The starting design is an 84-residue minibinder that lays its second and third helices against a mostly helical patch of its target, a thioredoxin-like fold domain-containing protein from the Terrabacteria group.

Target sequence: MSEIIILTQPSCPNCDKLKMFFKFGLKGKYNDIIKEVSKYENEDIFRELINNYEITSTPAIIINDQVLKDTQPSKVKEFIQMWENQ

Starting binder sequence: DDEEDEEEMIRMIEEVAEEVGLPPEMVRMMLEMFREILRIIHDPRQALMMMVQMFQEMYEDDEDFTDEEREALRRLARRVAELL

Here is the predicted structure of the unmutated complex.
């Protein structure tokens, strides 16, 4: 089963906006498959993911082997729709 | 006083929503979102502006809303901007 991986860190306003978008904008549709990987709470996994996908900032979204680094709401919707249409 | 500003922003959301005819479920969602943003930003005026902006971005193209509801949201956003 696919997971929506969200890379986050503490004190990150854009991370907070992204989580609110999933909750309110996407109406919690994907809550059961979201996996939050926090920089300091999941340090080893976080480091592995940023190195593998060359991610330099938070937040970021990973679905399967594809990465979204620009997490504006319209981009997130497009990214998820592309994944769902595969 | 942030507490007085928070109460004023809540009243504004409720009064403008009634004025433009938003459904109660939508108003409840807006208030819940406002309170969550407020916990992060700690500035009631900024939290309200951010809530309105995010709500428009999230729901302007949402097929679950009628054209009338989307127009009411646009009126709410304009009215809130005028009052702030």
């Amino acid at each position: 089963m696919s997971e929506i991986i969200i890379l986050t860190q503490p004190s990150c306003p854009n991370c907070d906006k992204l989580k609110m978008f999933f909750k309110f904008g996407l109406k919690g549709k994907y809550n059961d498959i979201i996996k939050e990987v926090s920089k300091y709470e999941n340090e080893d996994i976080f480091r592995e993911l940023i190195n593998n996908y060359e991610i330099t900032s938070t937040p970021a979204i990973i679905i399967n082997d594809q990465v979204l680094k620009d997490t504006q709401p319209s981009k997130v919707k497009e990214f998820i729709q592309m994944w769902e249409n595969q | 006083d942030d507490e007085e500003d928070e109460e004023e922003m809540i009243r504004m959301i409720e009064e403008v929503a009634e004025e433009v005819g938003l459904p109660p479920e939508m108003v409840r969602m807006m208030l819940e979102m406002f309170r969550e943003i407020l916990r992060i930003i700690h500035d009631p005026r900024q939290a309200l502006m951010m809530m309105v902006q995010m709500f428009q971005e999230m729901y302007e193209d949402d097929e679950d809303f009628t054209d009338e509801e989307r127009e009411a949201l646009r009126r709410l956003a304009r009215r809130v901007a005028e009052l702030l």

The binder's second helix meets target D16, M20, K23 and F24, while its third meets K17, M20, F21, F24, G25 and K77. In the loop that follows, binder D62 forms a salt bridge with target K27. All structures and binding changes here come from a computational model, not from measurements. Each variant is built on the current lead, the best design so far, and compared with it.

## Variant 1: E36Y

Q: Binder E36 forms a salt bridge with target K23 and touches F24. Does binding get better or worse with E36Y?

A: Most likely neither. The tyrosine reaches target M20 instead, while binder I40 loses touch with that residue. The new nonpolar contact may simply offset the losses.

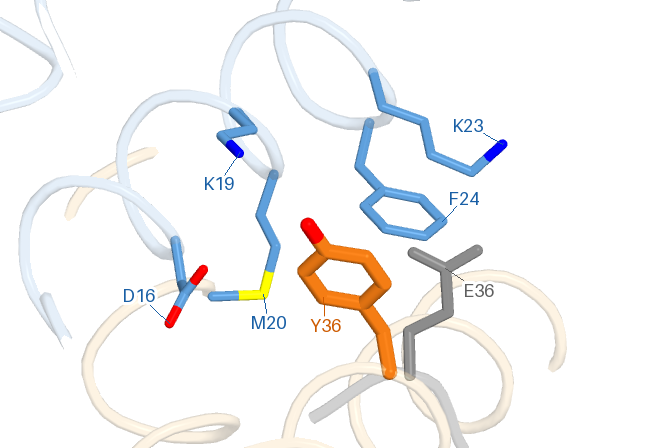
E36Y near target M20, K23 and F24, with the old side chain in gray, the new one in orange and target residues in blue. In every panel, a dashed line is a polar contact in that particular model; the text goes by what most predictions agree on, which may be fewer bonds.

## Variant 2: I37A

Q: Binder I37 rests against target M20. If I37A were built, would it beat the current lead?

A: Probably not; they would be even. Alanine still touches M20, and the third helix gains contacts with target M20, F21 and P73, perhaps compensating for the smaller side chain.

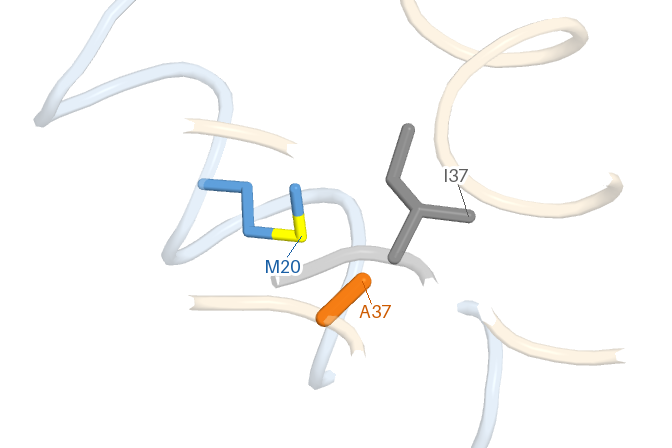
I37A beside target M20.

## Variant 3: I37M

Q: Would I37M, at that same contact with target M20, compromise the binder's hold?

A: Unlikely; the predicted hold is about the same. Methionine keeps the contact, with small gains and losses nearby. In this design, position 37 seems tolerant of different nonpolar shapes.

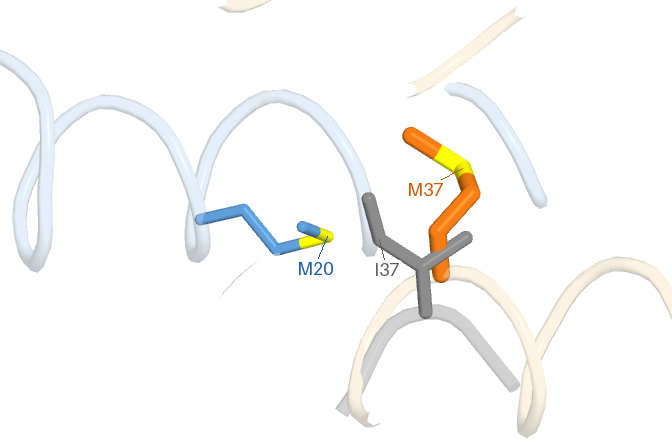
I37M beside target M20.

## Variant 4: M33F+Y59F

Q: Binder M33 touches target F24, and Y59 hydrogen-bonds to that residue's backbone. What does M33F+Y59F do to binding?

A: It most likely weakens it. The model cannot place this variant reliably, so there are no contacts to explain the drop, and neither substitution can be singled out.

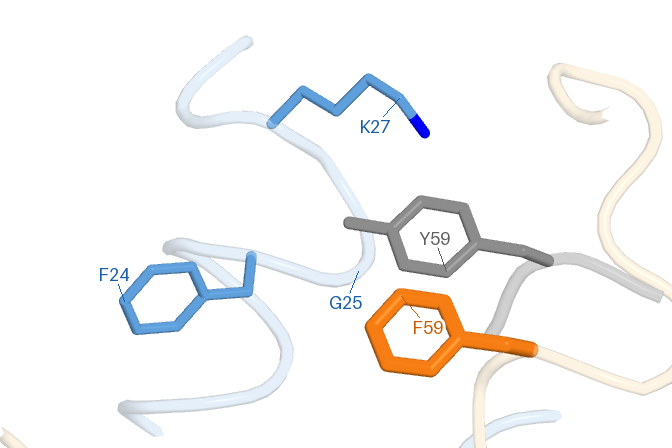
The Y59F substitution near target F24, G25 and K27.

## Variant 5: E36F+Y59M

Q: E36F+Y59M replaces the binder residues that bridge to target K23 and hydrogen-bond to the F24 backbone. Would it outdo the current lead?

A: Probably not; it would fall short. Its position on the target is uncertain. Neither new side chain can make the old polar interaction, which may contribute.

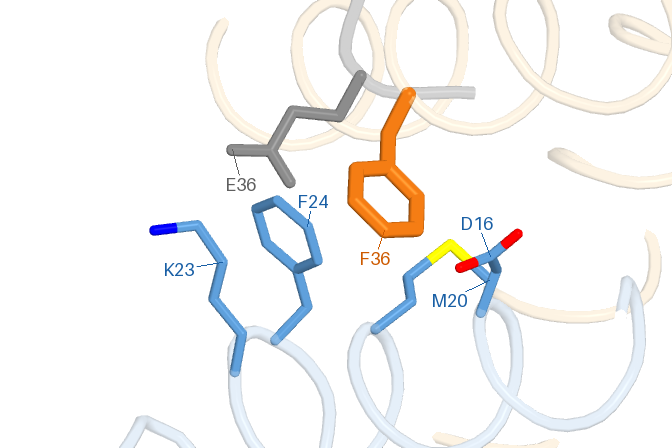
The E36F substitution near target D16, M20, K23 and F24.

## Variant 6: E32F

Q: Binder E32 lies against target F24. Would E32F loosen the binder's grip?

A: Yes, it likely would. No dependable binding arrangement emerges, leaving the cause open. Putting an aromatic ring near F24 is apparently not enough to help.

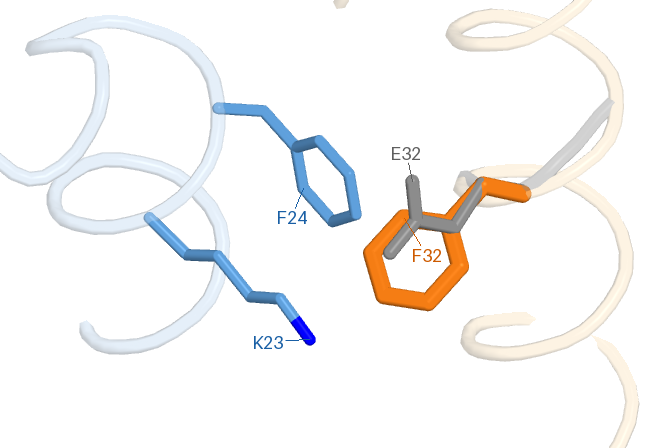
E32F near target K23 and F24, with the variant overlaid on the earlier design's pose.

## Variant 7: E36K+Y59L

Q: E36K+Y59L again changes the binder's links to target K23 and the F24 backbone. Is binding better or worse?

A: Worse, most likely, and the placement is again uncertain. A lysine could repel K23, and leucine has no hydroxyl for the hydrogen bond, but these effects cannot be separated.

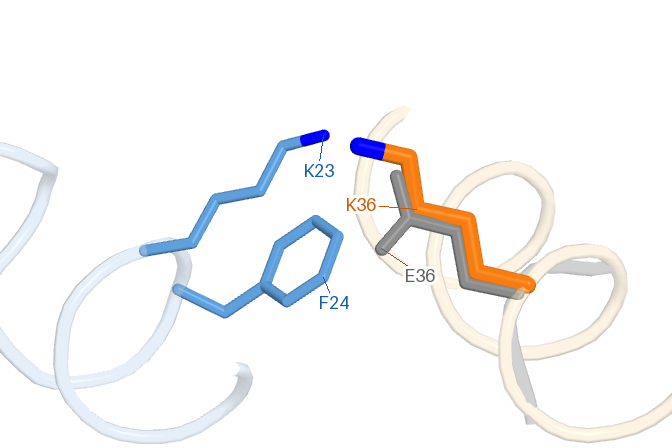
The E36K substitution near target K23 and F24, with the variant overlaid on the earlier design's pose.

## Variant 8: M58W

Q: Binder M58 touches target F21, F24 and G25, and makes a backbone hydrogen bond with K77. Would M58W beat the current lead?

A: Most likely, yes, and it becomes the lead. Tryptophan loses the K77 bond but keeps the other contacts and extends to target M20 and P73. A broad ring plausibly covers this largely nonpolar surface better than a slim methionine.

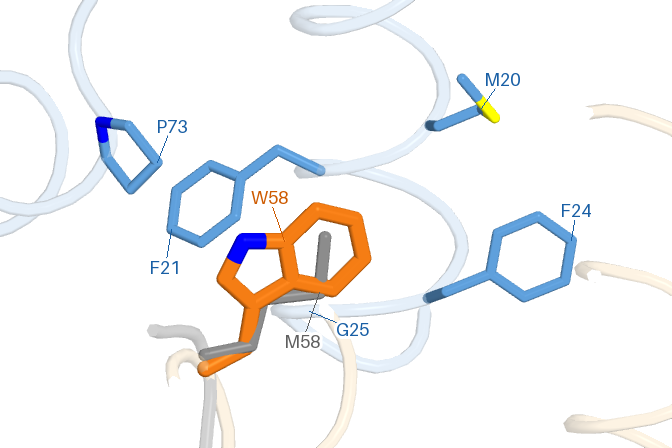
M58W among target M20, F21, F24, G25 and P73.

## Variant 9: E36Y+W58F

Q: Binder E36 still meets target K23 and F24, while W58 spans M20, F21, F24, G25 and P73. Would E36Y+W58F compromise the hold?

A: Unlikely; the hold would probably tighten, and both substitutions carry forward. F58 reaches the same residues as the tryptophan, and Y36 now lies against target M20, K23 and F24. Salt bridges also appear from binder E57 to target K17 and binder D64 to target K27. The smaller ring may let the helices settle more snugly, though the gain belongs to the pair.

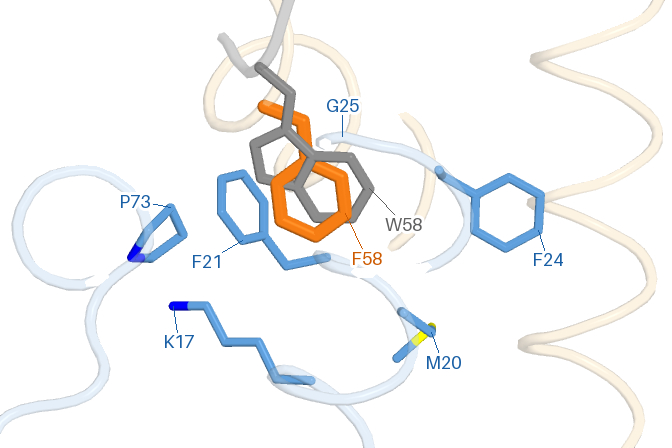
The W58F substitution among target K17, M20, F21, F24, G25 and P73.

## Variant 10: Y59F

Q: Binder Y59 touches target F24 and G25 and hydrogen-bonds to the F24 backbone. Which way does Y59F move binding?

A: Toward stronger binding, the model predicts, making this the current lead. The ring keeps its contacts without the hydrogen bond. Burying a hydroxyl means stripping away its water, and here the bond may not repay that cost. The same substitution fared worse in variant 4, but alongside M33F and in a different background.

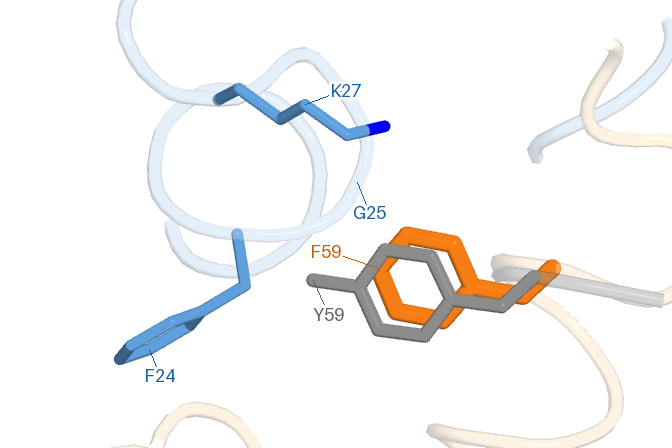
Y59F near target F24, G25 and K27.

## Variant 11: D64S

Q: Binder D64 forms a salt bridge from the loop to target K27. Would D64S outperform the current lead?

A: Probably not; expect a tie. Serine makes no lasting contact, and binder F59 loses touch with target F24. The bridge seems dispensable, perhaps because binder D62 also pairs with K27.

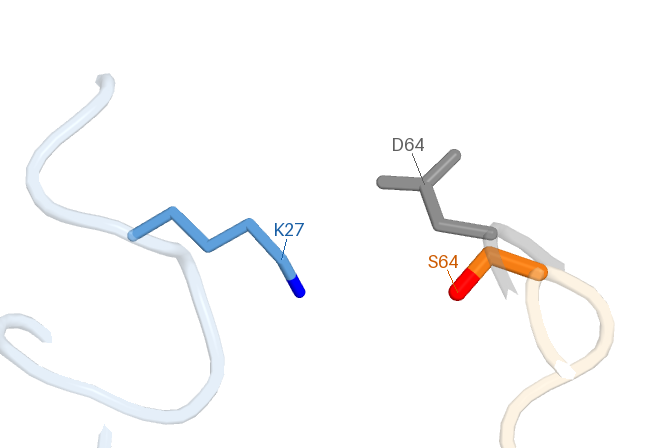
D64S near target K27.

## Variant 12: F58L

Q: In the current lead, binder F58 contacts target K17, M20, F21, G25 and P73. Would F58L weaken the hold?

A: Yes, and the predicted loss is large. Leucine reaches only F21, and binder E57 loses its contact with target P73. Leucine is hydrophobic but apparently too small to span this surface.

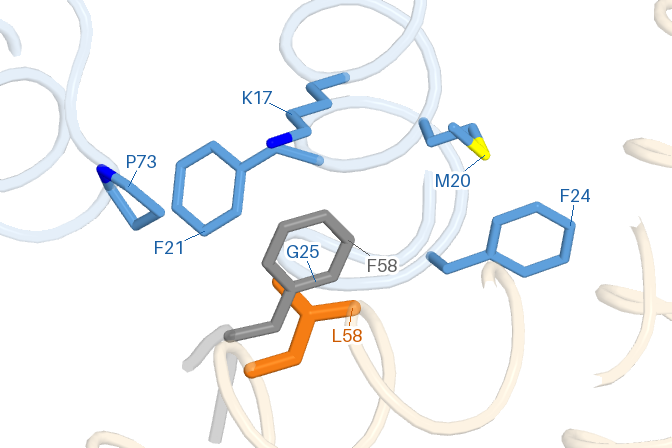
F58L among target K17, M20, F21, F24, G25 and P73.

## Variant 13: F58W

Q: F58W returns tryptophan to that same site between target K17 and P73. Does binding improve or decline?

A: It most likely declines sharply. Tryptophan still covers much of the patch, but misses K17. Binder E57 loses its bridge to K17, and binder F59 leaves target F24. The ring that helped in variant 8 may be too bulky now that the binder carries Y36 and F59.

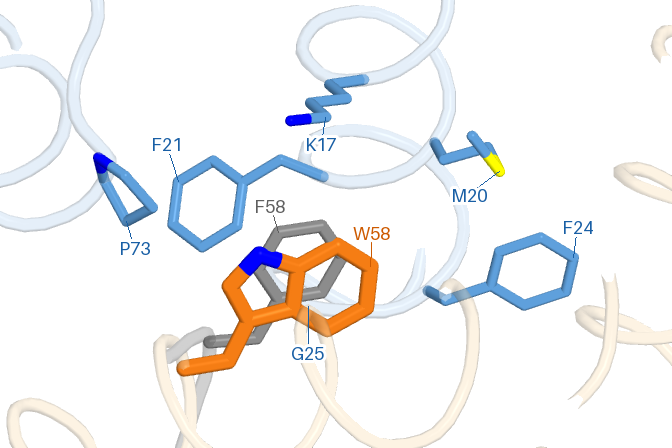
F58W among target K17, M20, F21, F24, G25 and P73.

## Variant 14: M33T

Q: Binder M33 leans on target F24. Would M33T beat the current lead?

A: Probably not; it would fall far short. The model finds no trustworthy placement. Threonine is shorter, more polar and less comfortable in a helix, any of which could undermine the fit against F24.

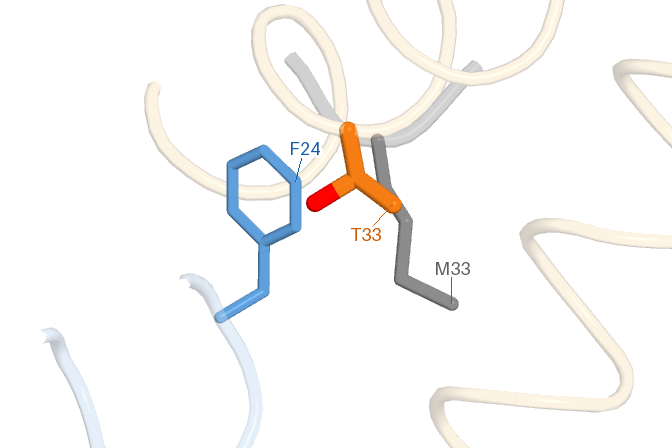
M33T beside target F24.

## Variant 15: M54I+F59E

Q: Binder M54 touches target K17 and M20, and F59 touches F24 and G25. Would M54I+F59E compromise the hold?

A: Yes, severely, by the model's estimate. I54 keeps only M20, E59 makes no stable contact, and binder F58 loses K17. New contacts from binder D61 to target P73 and S74 do not make up for it. A charge beside nonpolar F24 and a branched side chain in a helix are both plausible culprits.

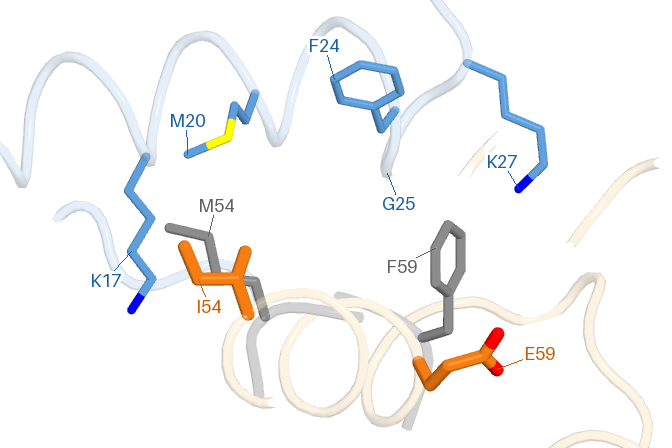
M54I+F59E near target K17, M20, F24, G25 and K27.

## Variant 16: M54L+F65L

Q: Binder M54 meets target K17 and M20, while loop residue F65 has no consistent contact. Is binding better or worse with M54L+F65L?

A: Better, most likely, and the pair joins the lead. L54 keeps both contacts, and L65 stays off the target. Binder E32 gains a salt bridge with target K23, while the D64 bridge and F59's contact with target F24 disappear. Leucine suits helices and is less flexible than methionine, which may help, but the contacts do not show which substitution matters.

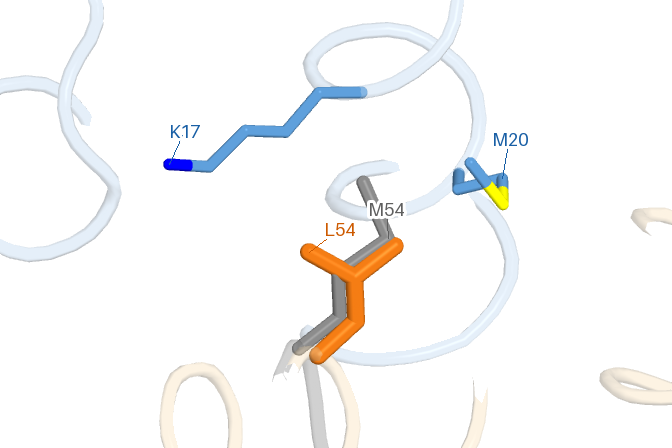
The M54L substitution beside target K17 and M20.

## Variant 17: I37A

Q: Binder I37 still rests against target M20. Would I37A improve on the current lead?

A: Probably not; it is predicted to bind less well. Alanine now fails to hold M20, although binder M33 picks up that contact, and binder E32 loses its bridge to target K23. This substitution was neutral in variant 2, so the revised interface may be less able to close around a smaller side chain.

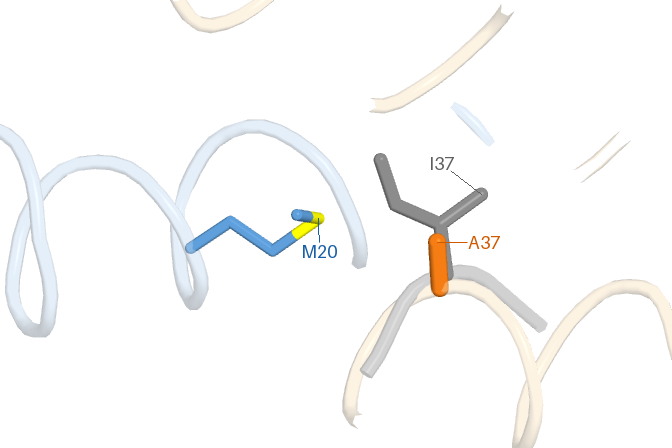
I37A beside target M20.

## Variant 18: M29L+M33F

Q: Binder M29 and M33 both touch target F24. Would M29L+M33F loosen the grip?

A: Yes, most likely. L29 only grazes target F24 and K27, while F33 contacts M20 and F24. Binder E32 loses its bridge to K23, and binder I40 loses target D16. The flexible methionines may fit around F24 better, though neither substitution is tested alone.

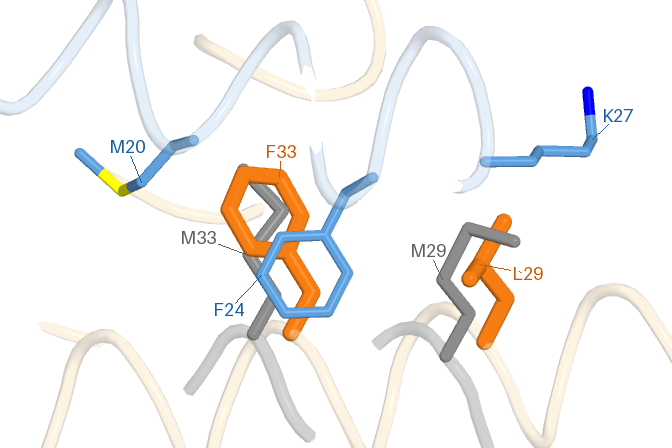
M29L+M33F near target M20, F24 and K27.

## What this target wants

The best design is variant 16, which differs from the start by E36Y+M54L+M58F+Y59F+F65L. It is predicted to bind far better than the starting design, with a confidently modelled interface.

Final binder sequence: DDEEDEEEMIRMIEEVAEEVGLPPEMVRMMLEMFRYILRIIHDPRQALMMMVQLFQEFFEDDEDLTDEEREALRRLARRVAELL

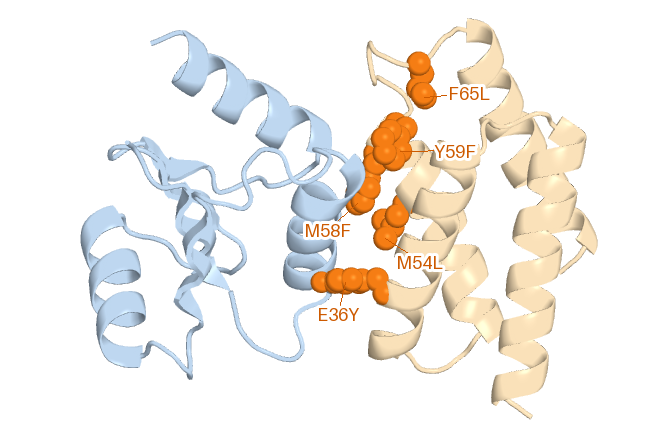
The final complex, with the target in pale blue, the binder in pale orange and side chains that differ from the start as orange spheres.

The predictions favor close nonpolar coverage of target M20, F21, F24, G25 and P73. Binder position 58 is central and does best with phenylalanine: leucine seems too small, and tryptophan helps only in the earlier background. Phenylalanine is also favored over tyrosine at 59. Around target M20, the best design uses Y36, I37 and L54, and against F24 it keeps M29 and M33.

Around this patch, binder E32, E57 and D62 pair with target K23, K17 and K27, whereas the extra bridge from D64 appears optional. The predictions argue against threonine at 33, phenylalanine at 32 and, once the interface is refined, alanine at 37. Phenylalanine at 33 and glutamate at 59 also look risky, though both appear only in combinations. Above all, the model favors side chains sized to fit alongside their neighbors, so a substitution is worth retesting when those neighbors change.